Side-chain replacements in a nanobody designed against a Rap1a domain protein

The target was a Rap1a immunity protein domain-containing protein from Alphaproteobacteria: MPVSPHLPRALLFGAALIATSALPGHAQPAPPENWPAIKCERYTKAYGEALSKLGRKGLSPDFLDAHQAFLASGCSIKGEVCPRSAEELNLANVMVVMGMNQGMASTFMPFACPKR

The starting nanobody, numbered sequentially rather than by an antibody scheme, was: QVQLVESGGGLVQAGGSLRLSCAASGRDFSNDPMGWFRQAPGKEREFVAAIVGSDGGTYYADSVKGRFTISRDNAKNTVYLQMNSLKPEDTAVYYCAALGVRYGSGGGYVYLDYWGQGTQVTVSS

A model of the two together, with the target as the first chain:
Amino acid sequence: MPVSPHLPRALLFGAALIATSALPGHAQPAPPENWPAIKCERYTKAYGEALSKLGRKGLSPDFLDAHQAFLASGCSIKGEVCPRSAEELNLANVMVVMGMNQGMASTFMPFACPKR
Amino acid sequence: QVQLVESGGGLVQAGGSLRLSCAASGRDFSNDPMGWFRQAPGKEREFVAAIVGSDGGTYYADSVKGRFTISRDNAKNTVYLQMNSLKPEDTAVYYCAALGVRYGSGGGYVYLDYWGQGTQVTVSS
């Protein structure tokens, strides 16, 4: 793109500093700056919607309490929510799908069971 | 070895319909979450639809609700995407995926992460 010919070249090296950084995300969309908090907020909303749709039948207190601890941690304590019943596994898989629909990686999800 | 193979893509006029199939082999996916994703050139892959479990719970991206229907035939180990009222913006490579959490035989958990090669859908005006 031709630079305006009425500007001297010396000012244009200073304009290189003015070459606006409007292009820093040119090829790869960067996640929002506060992406971890945004993910947790969206996940929390999706979880409420999933509970409303599926109901609480078959969801044990241990599962619900562990999931609540995950949410309370700002979605940072992972690998502690173990789905054991068919209903718990179904809910976990709904959360995986809804999370991926909202741009979350599978590694965001808290679901894991200890070996016993 | 697990394999997901999509078929049924092609060229269709706007307003038309296509039915995609995803034939799975190498394991029984009857109780696994299965879904469809799509990727247009220069865009990120986006979620389209998923079916969770054998109970038929289905989930759709807002952009396809009311137009697309996901279904499953467990006897054929196959998942379908019926696409109606197609629009040019539906043009993409459509991928079948098996995703979700299952117990492993060793008592831990396994995230399923299987993807097909994709099938091209092109919607012309």

All structures and effects on binding described here were inferred by computation, and none was observed experimentally.

The first round made the replacement G107L in CDR3, and predicted affinity was essentially unchanged. The glycine had only grazed target Cys113, Pro114 and Lys115, and the leucine remained similarly peripheral. Although binder Tyr59 gained a contact with target Met98, the starting design remained the template, the best design so far and the basis for the next replacement.

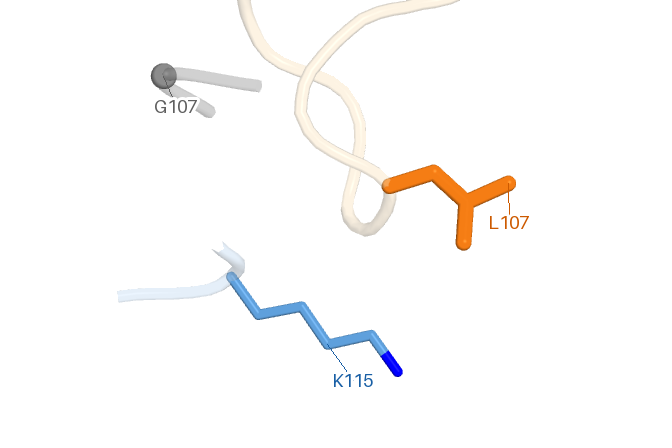
G107L near target Lys115, with the old binder overlaid on the new pose, the old side chain gray, the new one orange and the target blue. Only one of the repeated predictions is pictured each time, with dashes for its possible hydrogen bonds; a bond that most other predictions lack is treated as absent in the text.

With P33R, in CDR1, predicted affinity decreased sharply. The proline had rested against target Asn93, on a helix, whereas the arginine variant could not be placed reliably. A long, charged side chain may have been hard to accommodate there, and proline was kept.

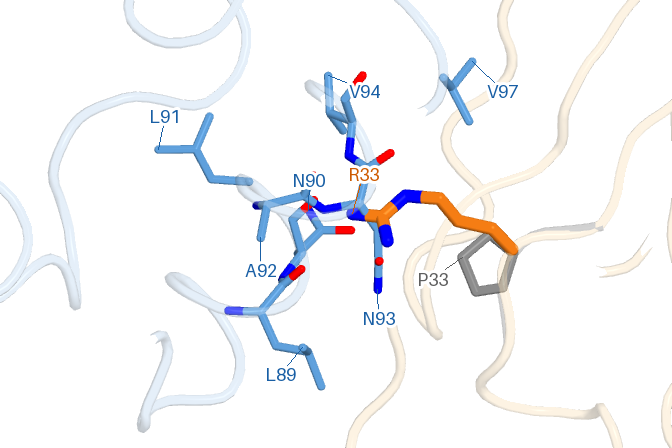
P33R overlaid on the earlier pose, with target residues including Asn90, Asn93 and Val97.

The CDR3 replacement Y103E was predicted to be harmless but offered no gain. The tyrosine had lain against target Cys113, while the glutamate found no lasting partner, which suggested that this contact contributed little. The template was unchanged.

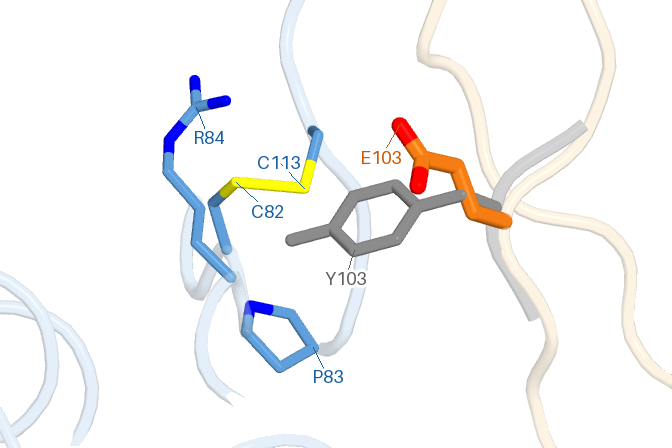
Y103E with target Cys82, Pro83, Arg84 and Cys113.

G100I, also in CDR3, gave a much lower predicted affinity and was discarded. The glycine had made only slight contact with target Asn93 and Val96, and no dependable binding arrangement emerged with isoleucine. The branched side chain may have crowded the helix or prevented a backbone conformation open to glycine.

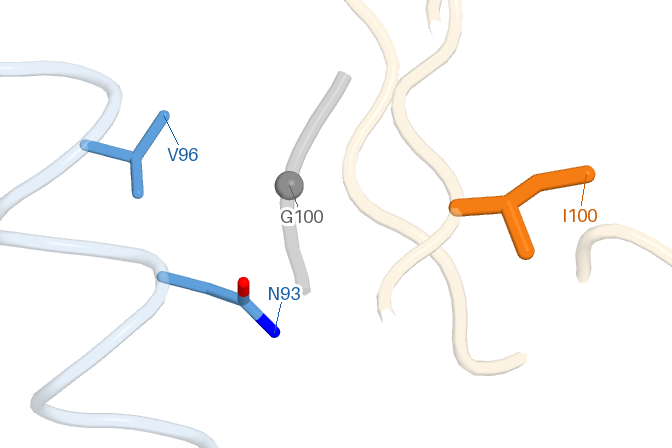
G100I overlaid on the earlier pose, beside target Asn93 and Val96.

The next round introduced A50L in CDR2, and the variant was expected to be a far weaker binder. The alanine's methyl group had fitted against target Val97, but with leucine the nanobody's position became uncertain. Since both residues are hydrophobic, lack of space was a plausible cause, and alanine stayed.

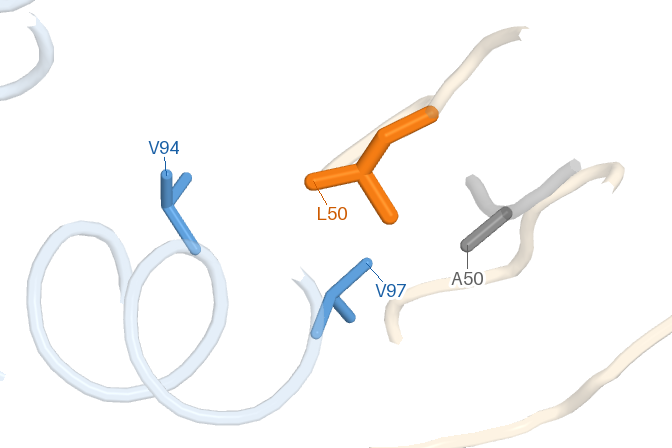
A50L with target Val94 and Val97.

With Y109L, in CDR3, predicted affinity increased greatly. The tyrosine had packed against target Ala112 alone, whereas the leucine also reached target Pro83, Phe111 and Cys113. Binder Tyr111 additionally gained a hydrogen bond to the backbone of target Phe111. A more compact side chain apparently settled into this largely nonpolar loop surface better than the aromatic ring. This variant became the template.

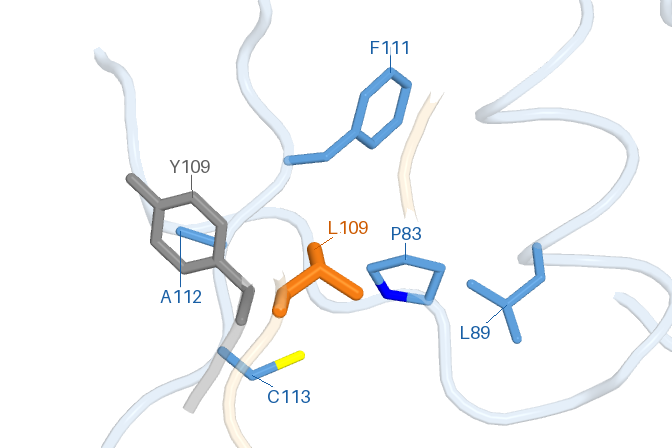
Y109L among target Pro83, Leu89, Phe111, Ala112 and Cys113.

N31D, in CDR1, was predicted to be helpful and was carried forward. Neither asparagine nor aspartate held a persistent contact with the target, so the contacts did not explain the gain. A longer-range effect of the added negative charge was one possibility.

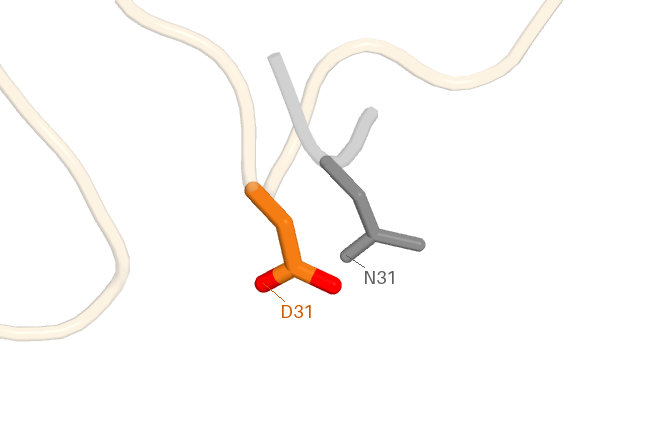
N31D, with no target residue near enough to be drawn.

The CDR3 replacement L109T left predicted affinity about level with the template's. Threonine kept the leucine's packing against target Ala112 and Cys113, lost that against Pro83 and Phe111, and formed a hydrogen bond to the Cys113 backbone. Elsewhere, binder Gly106 gained a backbone-to-backbone hydrogen bond with target Arg116, and binder Tyr103 parted from target Cys113. Polar bonding seemed to offset the reduced packing, and the template retained leucine.

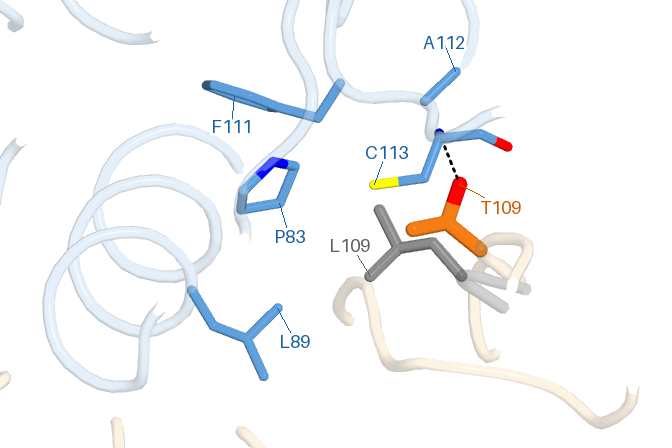
L109T among target Pro83, Leu89, Phe111, Ala112 and Cys113.

A50S, in CDR2, was predicted to be very harmful and was not retained. Unlike alanine, serine scarcely reached target Val97. The nanobody shifted, separating binder Phe37 from target Met100 and binder Tyr59 from target Val97. A hydroxyl group was probably costly to bury here, and together with the leucine result this implied a need for a residue both small and nonpolar.

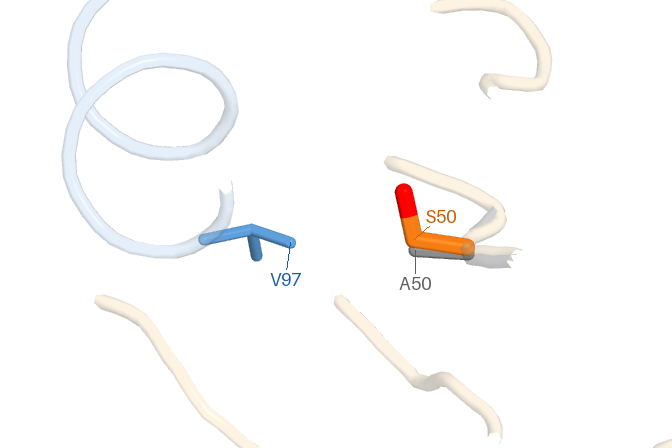
A50S beside target Val97, with the old binder overlaid on the new pose.

After Y111P, in CDR3, predicted affinity stayed about the same. The tyrosine had touched target Ser106 and Met109 and formed a hydrogen bond to the backbone of target Phe111, while proline maintained no contact. These interactions thus appeared dispensable, unless proline's rigidity compensated for their loss. Tyrosine remained in the template.

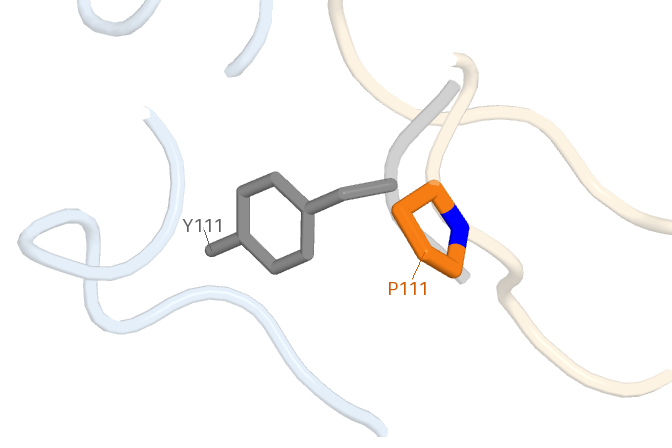
Y111P, with the old binder overlaid on the new pose and no target residue close enough to show.

Predicted affinity was lower with V52T, in CDR2, so valine was kept. It had packed against target Asn93, Val94 and Val97, whereas threonine merely brushed Val94, and binder Phe37 lost its contact with target Met100. Because valine and threonine have similar shapes, the added polarity was the likely cause.

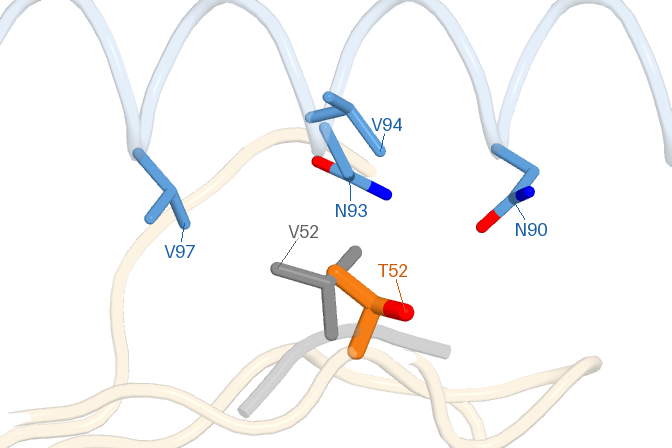
V52T with target Asn90, Asn93, Val94 and Val97.

The variant carrying P33E in CDR1 was expected to be a much weaker binder and was set aside. Glutamate preserved the proline's contact with target Asn93 and even added one with Val97, but this may have put a charge against a hydrophobic surface. The poor results with both arginine and glutamate suggested that proline's compact, rigid, uncharged ring mattered.

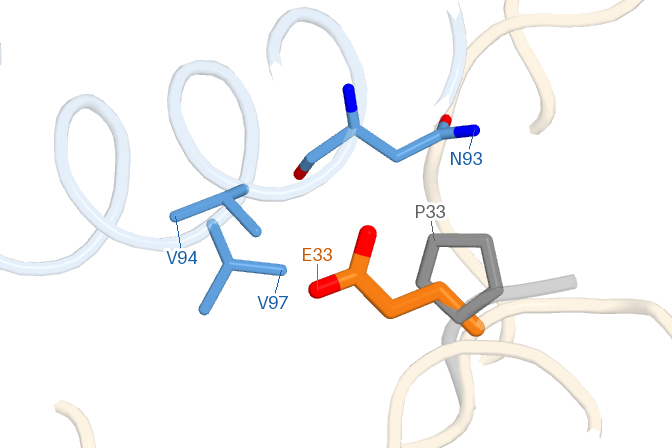
P33E with target Asn93, Val94 and Val97.

V101Y, in CDR3, gave a higher predicted affinity and entered the template. The residue's backbone hydrogen bond to target Asn93 persisted, and the new ring added packing against target Val96 and Phe111. Binder Tyr111 exchanged its contacts with target Met109 and Phe111 for one with Val96, and binder Tyr103 left target Cys113. By bridging the target's helix and neighbouring loop, the ring seemingly outweighed those losses.

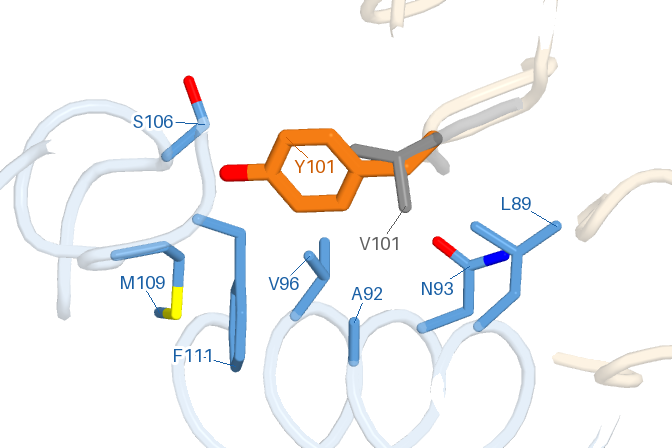
V101Y with target residues including Asn93, Val96, Met109 and Phe111.

With V52W, in CDR2, predicted affinity decreased. Tryptophan met target Asn93, Val94 and Val97 as valine had, but binder Pro33 lost target Asn93, and binder Ala50 lost target Val97. Binder Phe47 traded packing against target Asn101 for a backbone hydrogen bond, while binder Leu99 and Trp115 gained target Val96 and Met100, respectively. The bulky ring probably lifted its small neighbours off the helix, and the replacement was dropped.

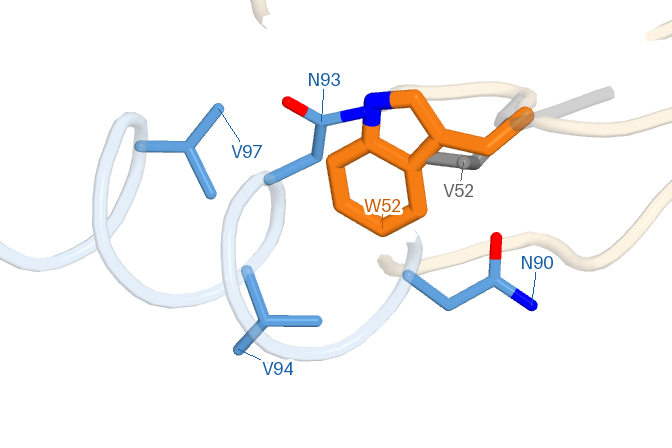
V52W near target Asn90, Asn93, Val94 and Val97, with the old binder overlaid on the new pose.

Y103F, in CDR3, was predicted to be neutral and was not adopted. In this template the tyrosine lay against target Pro83 and formed a hydrogen bond to its backbone. Phenylalanine lacked that bond but spread across target Pro83, Arg84, Ser85 and Leu89. Binder Tyr101 gained packing against target Asn93, and binder Tyr111 lost target Val96. As with glutamate, the position appeared tolerant of change.

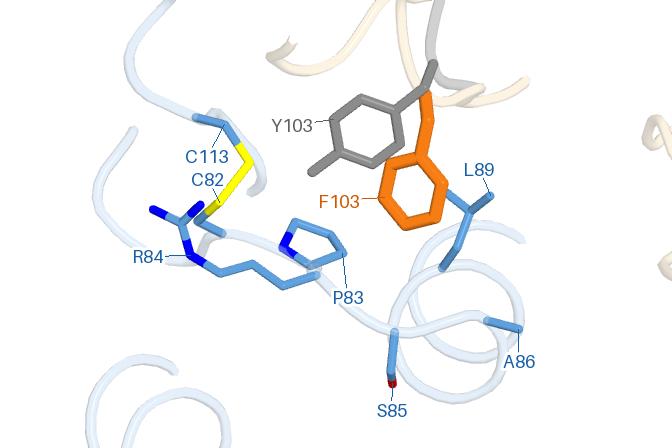
Y103F with target residues including Pro83, Arg84, Ser85 and Leu89.

The best design combined Y109L, N31D and V101Y, had a confidently modelled interface, and was expected to be a far stronger binder than the starting nanobody: QVQLVESGGGLVQAGGSLRLSCAASGRDFSDDPMGWFRQAPGKEREFVAAIVGSDGGTYYADSVKGRFTISRDNAKNTVYLQMNSLKPEDTAVYYCAALGYRYGSGGGLVYLDYWGQGTQVTVSS

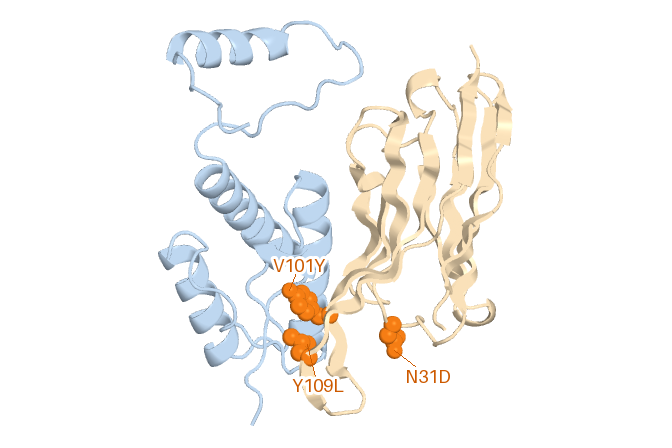
The final complex, with the target pale blue, the binder pale orange and the side chains changed from the start shown as orange spheres.

Overall, the predictions favored a close, nonpolar fit against the target helix from Asn93 to Asn101. On the binder, this meant compact proline at position 33, small alanine at 50, medium-sized valine at 52 and glycine at 100. Binder Phe37, Phe47, Tyr59 and Leu99 also lined this helix, although they were never replaced. Toward the target's loops, the predictions favored tyrosine over valine at binder position 101, and leucine or threonine over tyrosine at 109. Aspartate was preferred at binder position 31 without direct contact, while 103, 107 and 111 tolerated the replacements tried. The binder changes that the predictions argued against were charge at 33, added bulk or polarity at 50 and 52, and a large branched side chain at 100.